The target is a bacterial DinB-like domain-containing protein: MEKLNANEYNPFYQPYIDAVLAQNKNILELLDYAEKIAVDRLQYLTKSQQEFRYDEGKWSIKEILQHLIDAERIFCYRALRFARFDKTDLAGFDENHYVAHSFCEAKDFDELLAEFKVVRKCSKMLFKNFSADILKNQGLANGNNMSVRAIGYVIAGHQLHHLDVIKERYLGV

The starting design is a helical minibinder of 83 residues: SEERERRKESMRRVFGYLISEASPEGAERLAELYEELIAAYEAGDDEAAEETLRRVIEELEDELPKYNLDFLYDYYGIRRLRR

Modelled complex:
Amino acid sequence: MEKLNANEYNPFYQPYIDAVLAQNKNILELLDYAEKIAVDRLQYLTKSQQEFRYDEGKWSIKEILQHLIDAERIFCYRALRFARFDKTDLAGFDENHYVAHSFCEAKDFDELLAEFKVVRKCSKMLFKNFSADILKNQGLANGNNMSVRAIGYVIAGHQLHHLDVIKERYLGV
Amino acid sequence: SEERERRKESMRRVFGYLISEASPEGAERLAELYEELIAAYEAGDDEAAEETLRRVIEELEDELPKYNLDFLYDYYGIRRLRR
Repeated sequence: MEKLNANEYNPFYQPYIDAVLAQNKNILELLDYAEKIAVDRLQYLTKSQQEFRYDEGKWSIKEILQHLIDAERIFCYRALRFARFDKTDLAGFDENHYVAHSFCEAKDFDELLAEFKVVRKCSKMLFKNFSADILKNQGLANGNNMSVRAIGYVIAGHQLHHLDVIKERYLGV
Repeated sequence: SEERERRKESMRRVFGYLISEASPEGAERLAELYEELIAAYEAGDDEAAEETLRRVIEELEDELPKYNLDFLYDYYGIRRLRR
């Protein structure tokens, strides 16, 4: 990963950036890497595992998967607008509210995983077509500056983090 | 160690940002709790650090309810610091 400056992303995302630094991969490689881990870890979960919460008030694995899908769509929306030189300060979103109103408990887990793969394919096509100059474009989301390339790294790092949590806190490995 | 210092700097950046997003009253309470957290962390008092981290995150969740902040606990908890 070439020299991502700290001023290209909201400090909130620092743990996600740290996760991708460990991989020494470009954005497309990181997206493929995170997808492979997600599919490998999630595709054979039992219904009991899919619905498991490690503590009161925590998301289930199904809710985490829904959140990953939602967040990737939002991040790609932001990347698109910043790539188009849009200077509008883009709204944030309430993660807990989105999960609560996704009604994902009634959704089929294999269909959610299929949706994750479709969204990932769209994300990869979007980033594949950005020039090196466009990847450096910056814009505002929730009042904070962020570059197009930083968004790409955050998509992957955010998912790698949640996948680590699933491995350690939900599956016990 | 160098890894411990990097993690401490990362924690400062993240919590500093989140505290700045809280209400003035909440930010004042959080700043005091965060100083207590850092003191416990530097003293090697794992029990106090873990309890104080829980309190910081709970107060942040009350101030910033649109975020799921579980990752902070998973990332900066004592279990993670020992890896």

The site on the target includes a nonpolar patch formed by Pro11, Phe12, Pro15 and Tyr16. Nearby lie Trp59, Glu95 and a group of histidines, and one helix presents Val165 among the charged side chains of Asp164, Glu168 and Arg169. All structures and binding effects described here are computed, and none has been measured.

The starting binder meets this surface with helices 1 and 4. Its Val14, Tyr17, Leu18, Tyr67, Phe71 and Tyr75 gather over the nonpolar patch, while its Asp70, Asp74, Arg80 and Arg83 form salt bridges. Each round applies replacements to the best design so far, called the parent, and is judged against it.

In round 1, Leu69→Lys + Arg83→Gly is predicted to weaken binding. In the parent, Leu69 only grazes the target's Phe12, and Arg83, at the end of the chain, pairs with the target's Glu168. The variant cannot be placed reliably on the target. Losing the salt bridge or putting a charge near an aromatic ring could each be responsible.

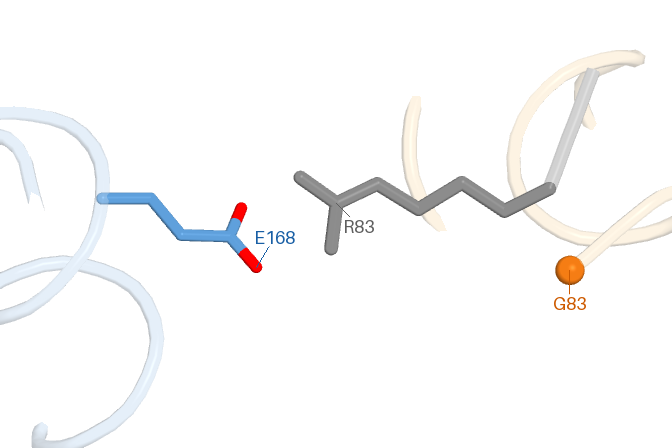
Arg83→Gly is shown near target Glu168, with the old side chain in gray, the new residue in orange and the target's residues in blue. Throughout, dashed lines are the polar contacts of just the one model drawn; the text goes by what most predictions agree on, which may be fewer bonds.

In round 2, Tyr67→Ala + Arg80→Glu is predicted to be harmful. Both positions are on helix 4, where Tyr67 rests against target Phe12 and Arg80 pairs with target Glu168. No dependable model of the new complex emerges, but alanine removes an aromatic surface, and glutamate could turn an attraction into a repulsion. The starting design remains the parent.

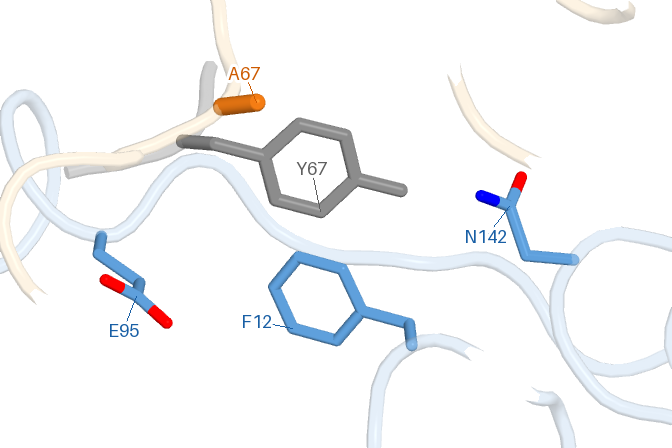
Tyr67→Ala is shown with target Phe12, Glu95 and Asn142.

Round 3 introduces Glu61→Lys + Asn68→Glu, and the result is expected to be a much stronger binder. Position 61, on helix 3, has no lasting contact with the target before or after. On helix 4, Asn68 lies against target Trp59 and hydrogen-bonds to Asn96, whereas Glu68 lies against target Phe12.

The whole binder shifts. Its Tyr67 leaves target Phe12, its Val14 and Arg13 gain packing against Phe12 and Gln14 respectively, and its Lys66 hydrogen-bonds to the backbone of target Gly57. The benefit probably comes from this new seating, although neither replacement can be credited alone. The variant becomes the parent.

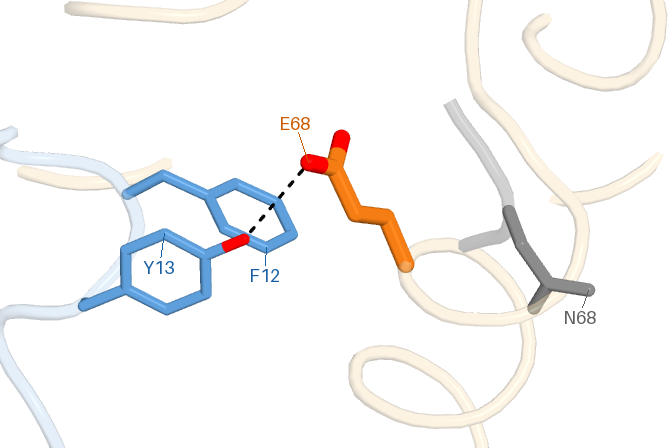
Asn68→Glu is shown with target Phe12 and Tyr13, the old binder superimposed on the new pose.

In round 4, Arg13→Asn + Tyr73→Glu is predicted to weaken binding greatly. The parent's Arg13, on helix 1, both touches and hydrogen-bonds to target Gln14. Its Tyr73, on helix 4, lies against target Arg169 and makes a backbone hydrogen bond to it. The variant's placement is uncertain. Asparagine may be too short to reach Gln14, and a negative charge may be a poor substitute for the tyrosine ring.

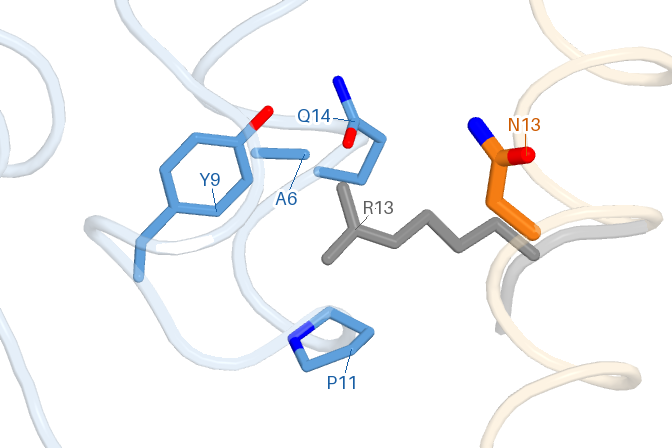
Arg13→Asn is shown with target Ala6, Tyr9, Pro11 and Gln14.

The pair in round 5, Tyr17→Trp + Glu68→Val, is predicted to be very harmful. Both original residues touch target Phe12, and Tyr17, on helix 1, also covers Pro11. The variant has no well-defined binding mode, so its contacts are unknown. Greater hydrophobicity around Phe12 seems insufficient in itself, perhaps because a larger ring or a short, branched side chain fits poorly.

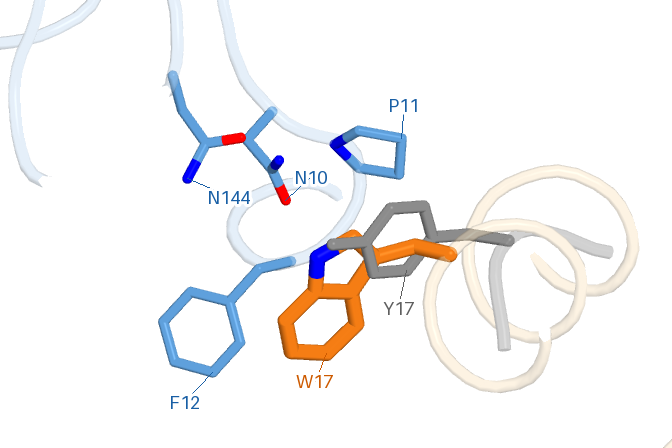
Tyr17→Trp is shown with target Asn10, Pro11, Phe12 and Asn144.

In round 6, Glu21→Gln + Gly77→Val is predicted to strengthen binding. Position 21, on helix 1, makes no persistent contact in either form. Gly77, on helix 4, hardly reaches target Arg169, but valine packs against it, plausibly using the nonpolar stretch of the arginine side chain. This is the likelier source of the gain, though it is not tested separately. The binder's Tyr17 and Leu72 lose contact with target Pro11 and Phe12 respectively. Both replacements are carried forward.

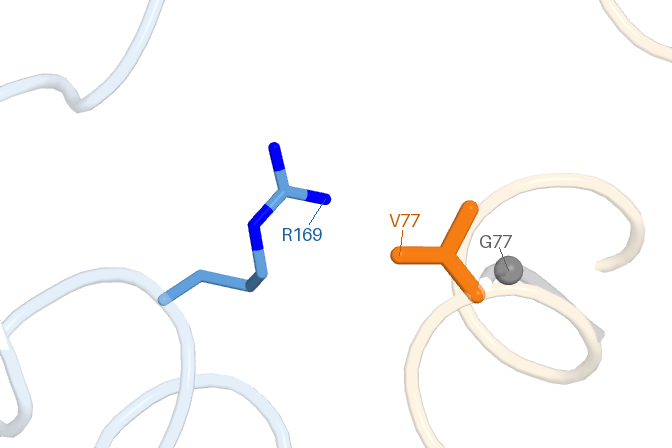
Gly77→Val is shown with target Arg169.

Round 7 combines Tyr67→Ile + Phe71→Tyr, giving what is expected to be a much weaker binder. In the parent, Tyr67 now sits among the target's Trp59, His67, Glu95 and His162, and hydrogen-bonds to target His67, His158 and His162. One helical turn away, Phe71 nestles against target Phe12, Pro15, Tyr16 and His161. The variant cannot be positioned with confidence. Isoleucine has neither the ring nor the hydroxyl that the histidine pocket appears to use, and the hydroxyl added at position 71 may carry its own cost.

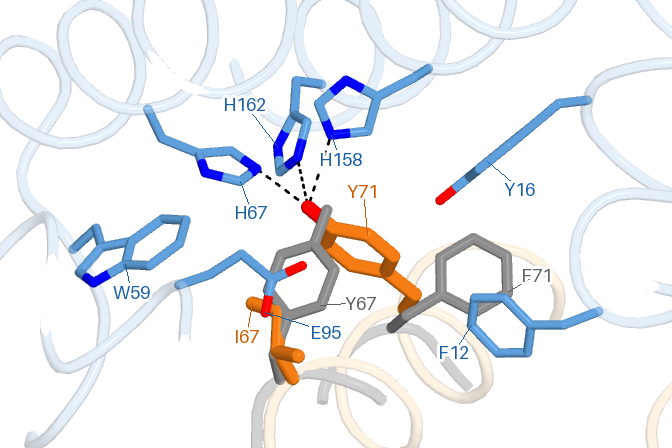
Tyr67→Ile + Phe71→Tyr is shown with target Phe12, Tyr16, Trp59, His67, Glu95, His158 and His162.

In round 8, Arg7→Met + Arg82→Lys is predicted to be very helpful. Neither residue at position 7, on helix 1, holds a contact with the target. At the end of helix 4, Arg82 pairs with target Glu168, whereas Lys82 pairs with Asp164, and the binder's Ile78 gains packing against Glu168. The change of partner may let this end of the helix settle more snugly, although an indirect contribution from Met7 cannot be excluded. The binder's Lys66, Asp70 and Asp74 give up polar contacts with target Gly57, Lys58 and Tyr54 respectively. This design is the new parent.

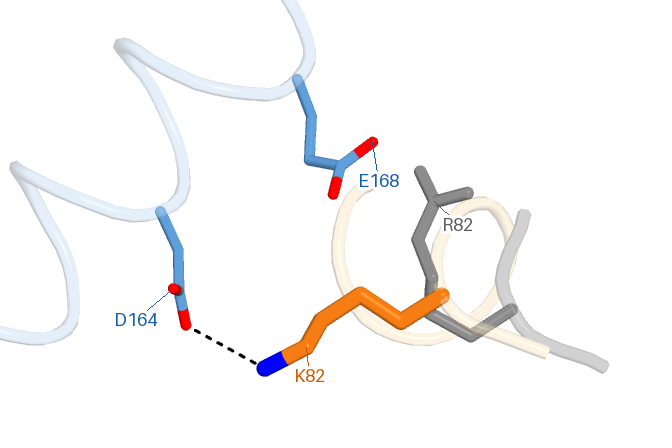
Arg82→Lys is shown with target Asp164 and Glu168.

In round 9, Arg6→Tyr + Leu81→Gln is predicted to weaken binding. Position 6, on helix 1, touches target Asp18 with either side chain, but tyrosine offers no complementary charge. Position 81, on helix 4, stays at the fringe of the interface. The binder's Asp70 and Asp74 regain contacts, while Arg13 loses a hydrogen bond to the backbone of target Ala6 and Ile78 parts from target Glu168. These losses may outweigh the gains.

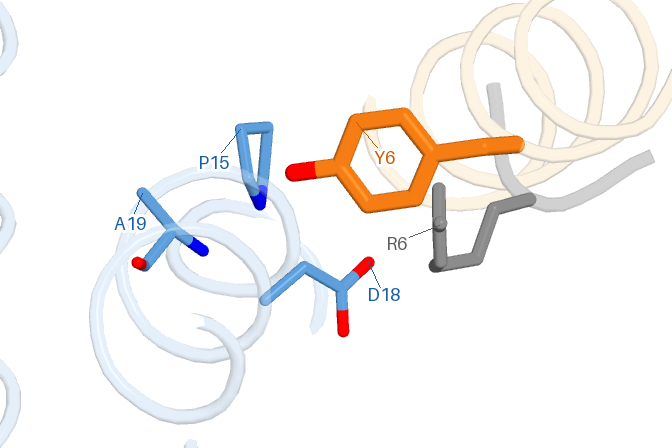
Arg6→Tyr is shown with target Pro15, Asp18 and Ala19.

Round 10 brings Val77→Glu + Ile78→Lys, which is predicted to be strongly harmful. Glu77 forms a salt bridge with target Arg169 in place of valine's packing. Lys78 finds no stable partner, whereas isoleucine fits against target Asp164, Val165, Glu168 and Arg169. Despite its many charges, this part of the target appears to favor close nonpolar packing over an extra ion pair.

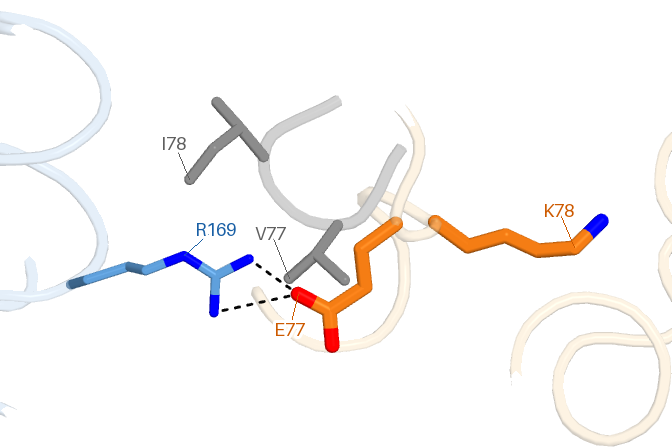
Val77→Glu + Ile78→Lys is shown with target Arg169, the old binder superimposed on the new pose.

With Tyr75→His + Ile78→Arg, the design in round 11 is expected to be a far weaker binder. His75, on helix 4, keeps tyrosine's contact with target Pro15. Arg78 pairs with target Glu168 but gives up isoleucine's broad packing, and the neighboring Val77 separates from target Arg169. A salt bridge again seems a poor exchange, though the smaller ring at position 75 may share the blame.

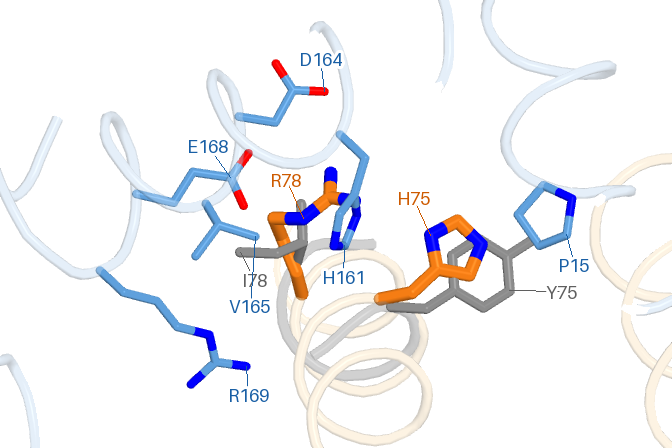
Tyr75→His + Ile78→Arg is shown with target Pro15, His161, Asp164, Val165, Glu168 and Arg169.

In round 12, Tyr17→Trp + Ile78→Met is predicted to weaken binding sharply. Trp17 retains contact with target Asn10 and Phe12 and adds Pro11. Met78 still touches target Asp164, Val165 and Glu168, but neither it nor Val77 packs against Arg169, and the binder's Arg13 loses its bond to target Ala6. Flexible methionine may fill the space less well than branched isoleucine. Trp17, also present in round 5, is another possible cause.

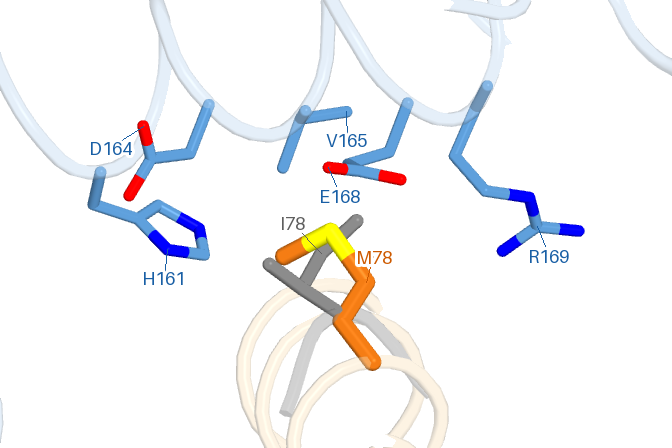
Ile78→Met is shown with target His161, Asp164, Val165, Glu168 and Arg169.

Round 13 makes Phe71→Tyr + Lys82→Gln, a combination predicted to be very harmful. Tyr71 keeps phenylalanine's packing partners and adds a hydrogen bond to the backbone of target Phe12. Neutral Gln82 loses the salt bridge to target Asp164, and the binder's Val77 comes away from Arg169. The missing ion pair is a plausible cause, and the new hydrogen bond may not repay the cost of taking a hydroxyl out of water.

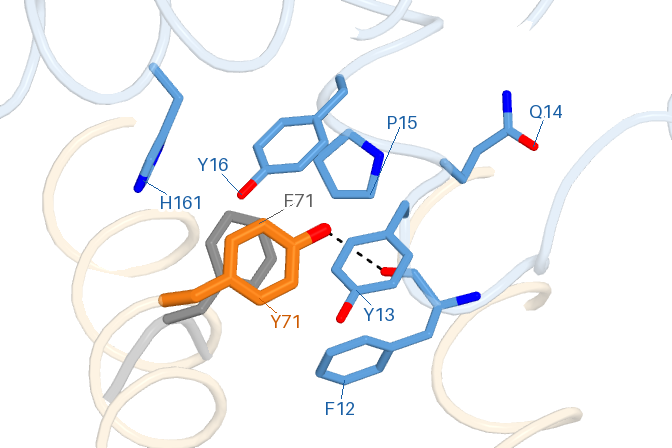
Phe71→Tyr is shown with target Phe12, Tyr13, Gln14, Pro15, Tyr16 and His161.

In round 14, Phe71→Met + Val77→Ala is predicted to be harmful. Met71 touches target Phe12 and His162 but no longer Pro15, Tyr16 or His161, and Ala77 scarcely reaches target Arg169. The binder's Ser10 also loses its hydrogen bond to target Asp18. Both replacements shrink a nonpolar surface, and restored polar contacts from Lys66, Asp70 and Asp74 of the binder apparently do not compensate.

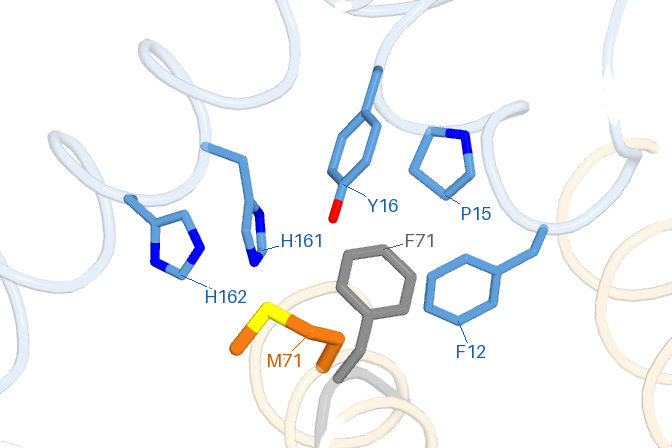
Phe71→Met is shown with target Phe12, Pro15, Tyr16, His161 and His162.

The variant in round 15, Tyr67→Glu + Ile78→Leu, is expected to be a much weaker binder. Glu67 hydrogen-bonds to target Asn96, but it abandons the histidines and brings a negative charge close to target Asp94 and Glu95. Leu78 keeps most of isoleucine's partners, yet both it and Val77 lose target Arg169. Repulsion and lost hydrogen bonds at position 67 offer a ready explanation, and the altered branching at 78 may add to it.

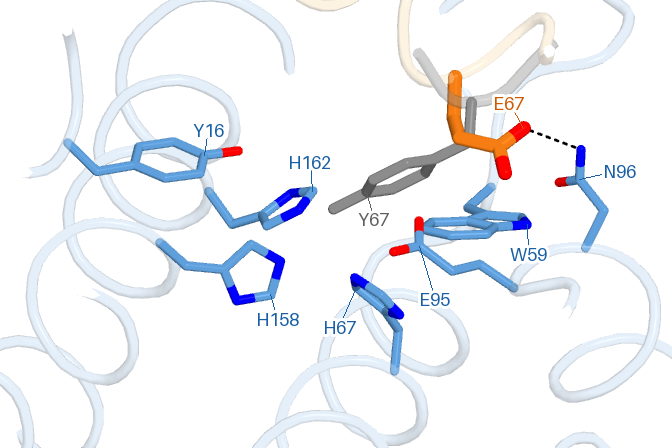
Tyr67→Glu is shown with target Tyr16, Trp59, His67, Glu95, Asn96, His158 and His162.

In round 16, Phe71→Tyr + Leu81→Tyr is predicted to weaken binding greatly. Tyr71 again bonds to the backbone of target Phe12, while Tyr81 loses leucine's marginal contact with target Glu168 and Arg169. The binder's Val77 and Ile78 lose packing against Arg169 and Asp164 respectively. Because Lys82 is retained here, suspicion of the hydroxyl at 71 grows. It may nudge helix 4 out of place, although a bulky ring at 81 could do the same.

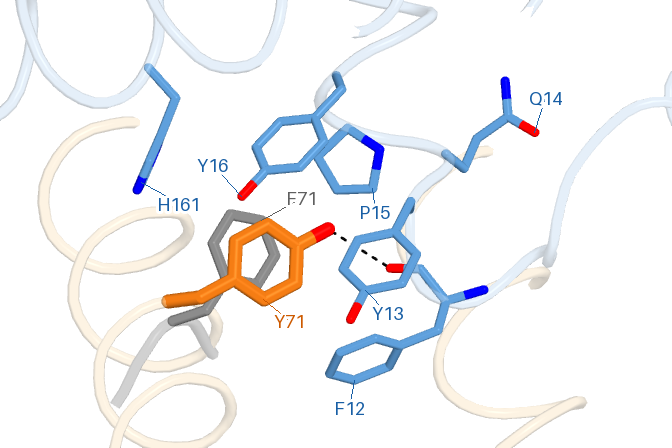
Phe71→Tyr is shown beside target residues Phe12 through Tyr16 and His161.

In round 17, Tyr67→Asn + Ile78→Tyr is predicted to be strongly harmful. Asn67 touches and hydrogen-bonds to target Glu95 but seems too short to reach the histidines. Tyr78 lies against target Glu168 and Arg169 and bonds to the Glu168 backbone, while losing Asp164 and Val165. The binder's Val77 packing and Lys82 salt bridge also disappear, suggesting that the large ring unsettles its neighbors.

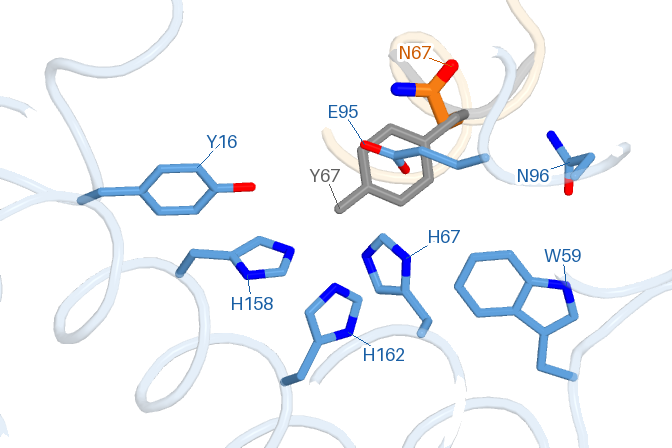
Tyr67→Asn is shown with target Tyr16, Trp59, His67, Glu95, Asn96, His158 and His162.

The best design overall is the parent established in round 8, which carries Arg7→Met + Glu21→Gln + Glu61→Lys + Asn68→Glu + Gly77→Val + Arg82→Lys. It is expected to be a much stronger binder than the starting design, and its interface is modelled with confidence.

Its sequence is: SEERERMKESMRRVFGYLISQASPEGAERLAELYEELIAAYEAGDDEAAEETLRRVIEELKDELPKYELDFLYDYYVIRRLKR

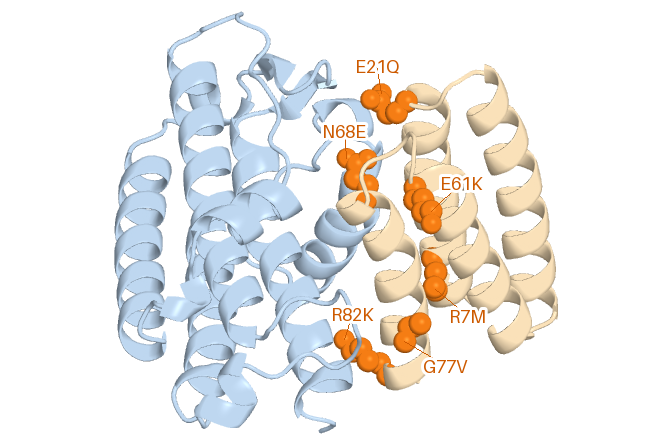
The whole final complex is shown with the target in pale blue, the binder in pale orange and the side chains that differ from the start as orange spheres.

The predictions favor a binder whose helix 4 engages three parts of this target. Tyrosine at 67 supplies a ring for target Trp59 and a hydroxyl for target His67, His158 and His162. Phenylalanine at 71 covers the target's patch around Phe12 and Pro15, flanked by the binder's Glu68 and Tyr75. Compact, branched valine at 77 and isoleucine at 78 pack against the target helix bearing Val165 and Arg169, with lysine at 82 reaching Asp164. Helix 1 adds packing through Arg6, Val14 and Tyr17, and hydrogen bonds through Ser10 and Arg13.

The predictions disfavor designs that remove the ring at 67, put tyrosine or methionine at 71, enlarge 17 to tryptophan, shrink or charge 77, or exchange isoleucine at 78 for a charged, aromatic or differently shaped aliphatic residue. Since the replacements come in pairs, each single-position preference remains an inference. Taken together, they favor preserving the close fit of helix 4 over adding a salt bridge or hydrogen bond at its expense.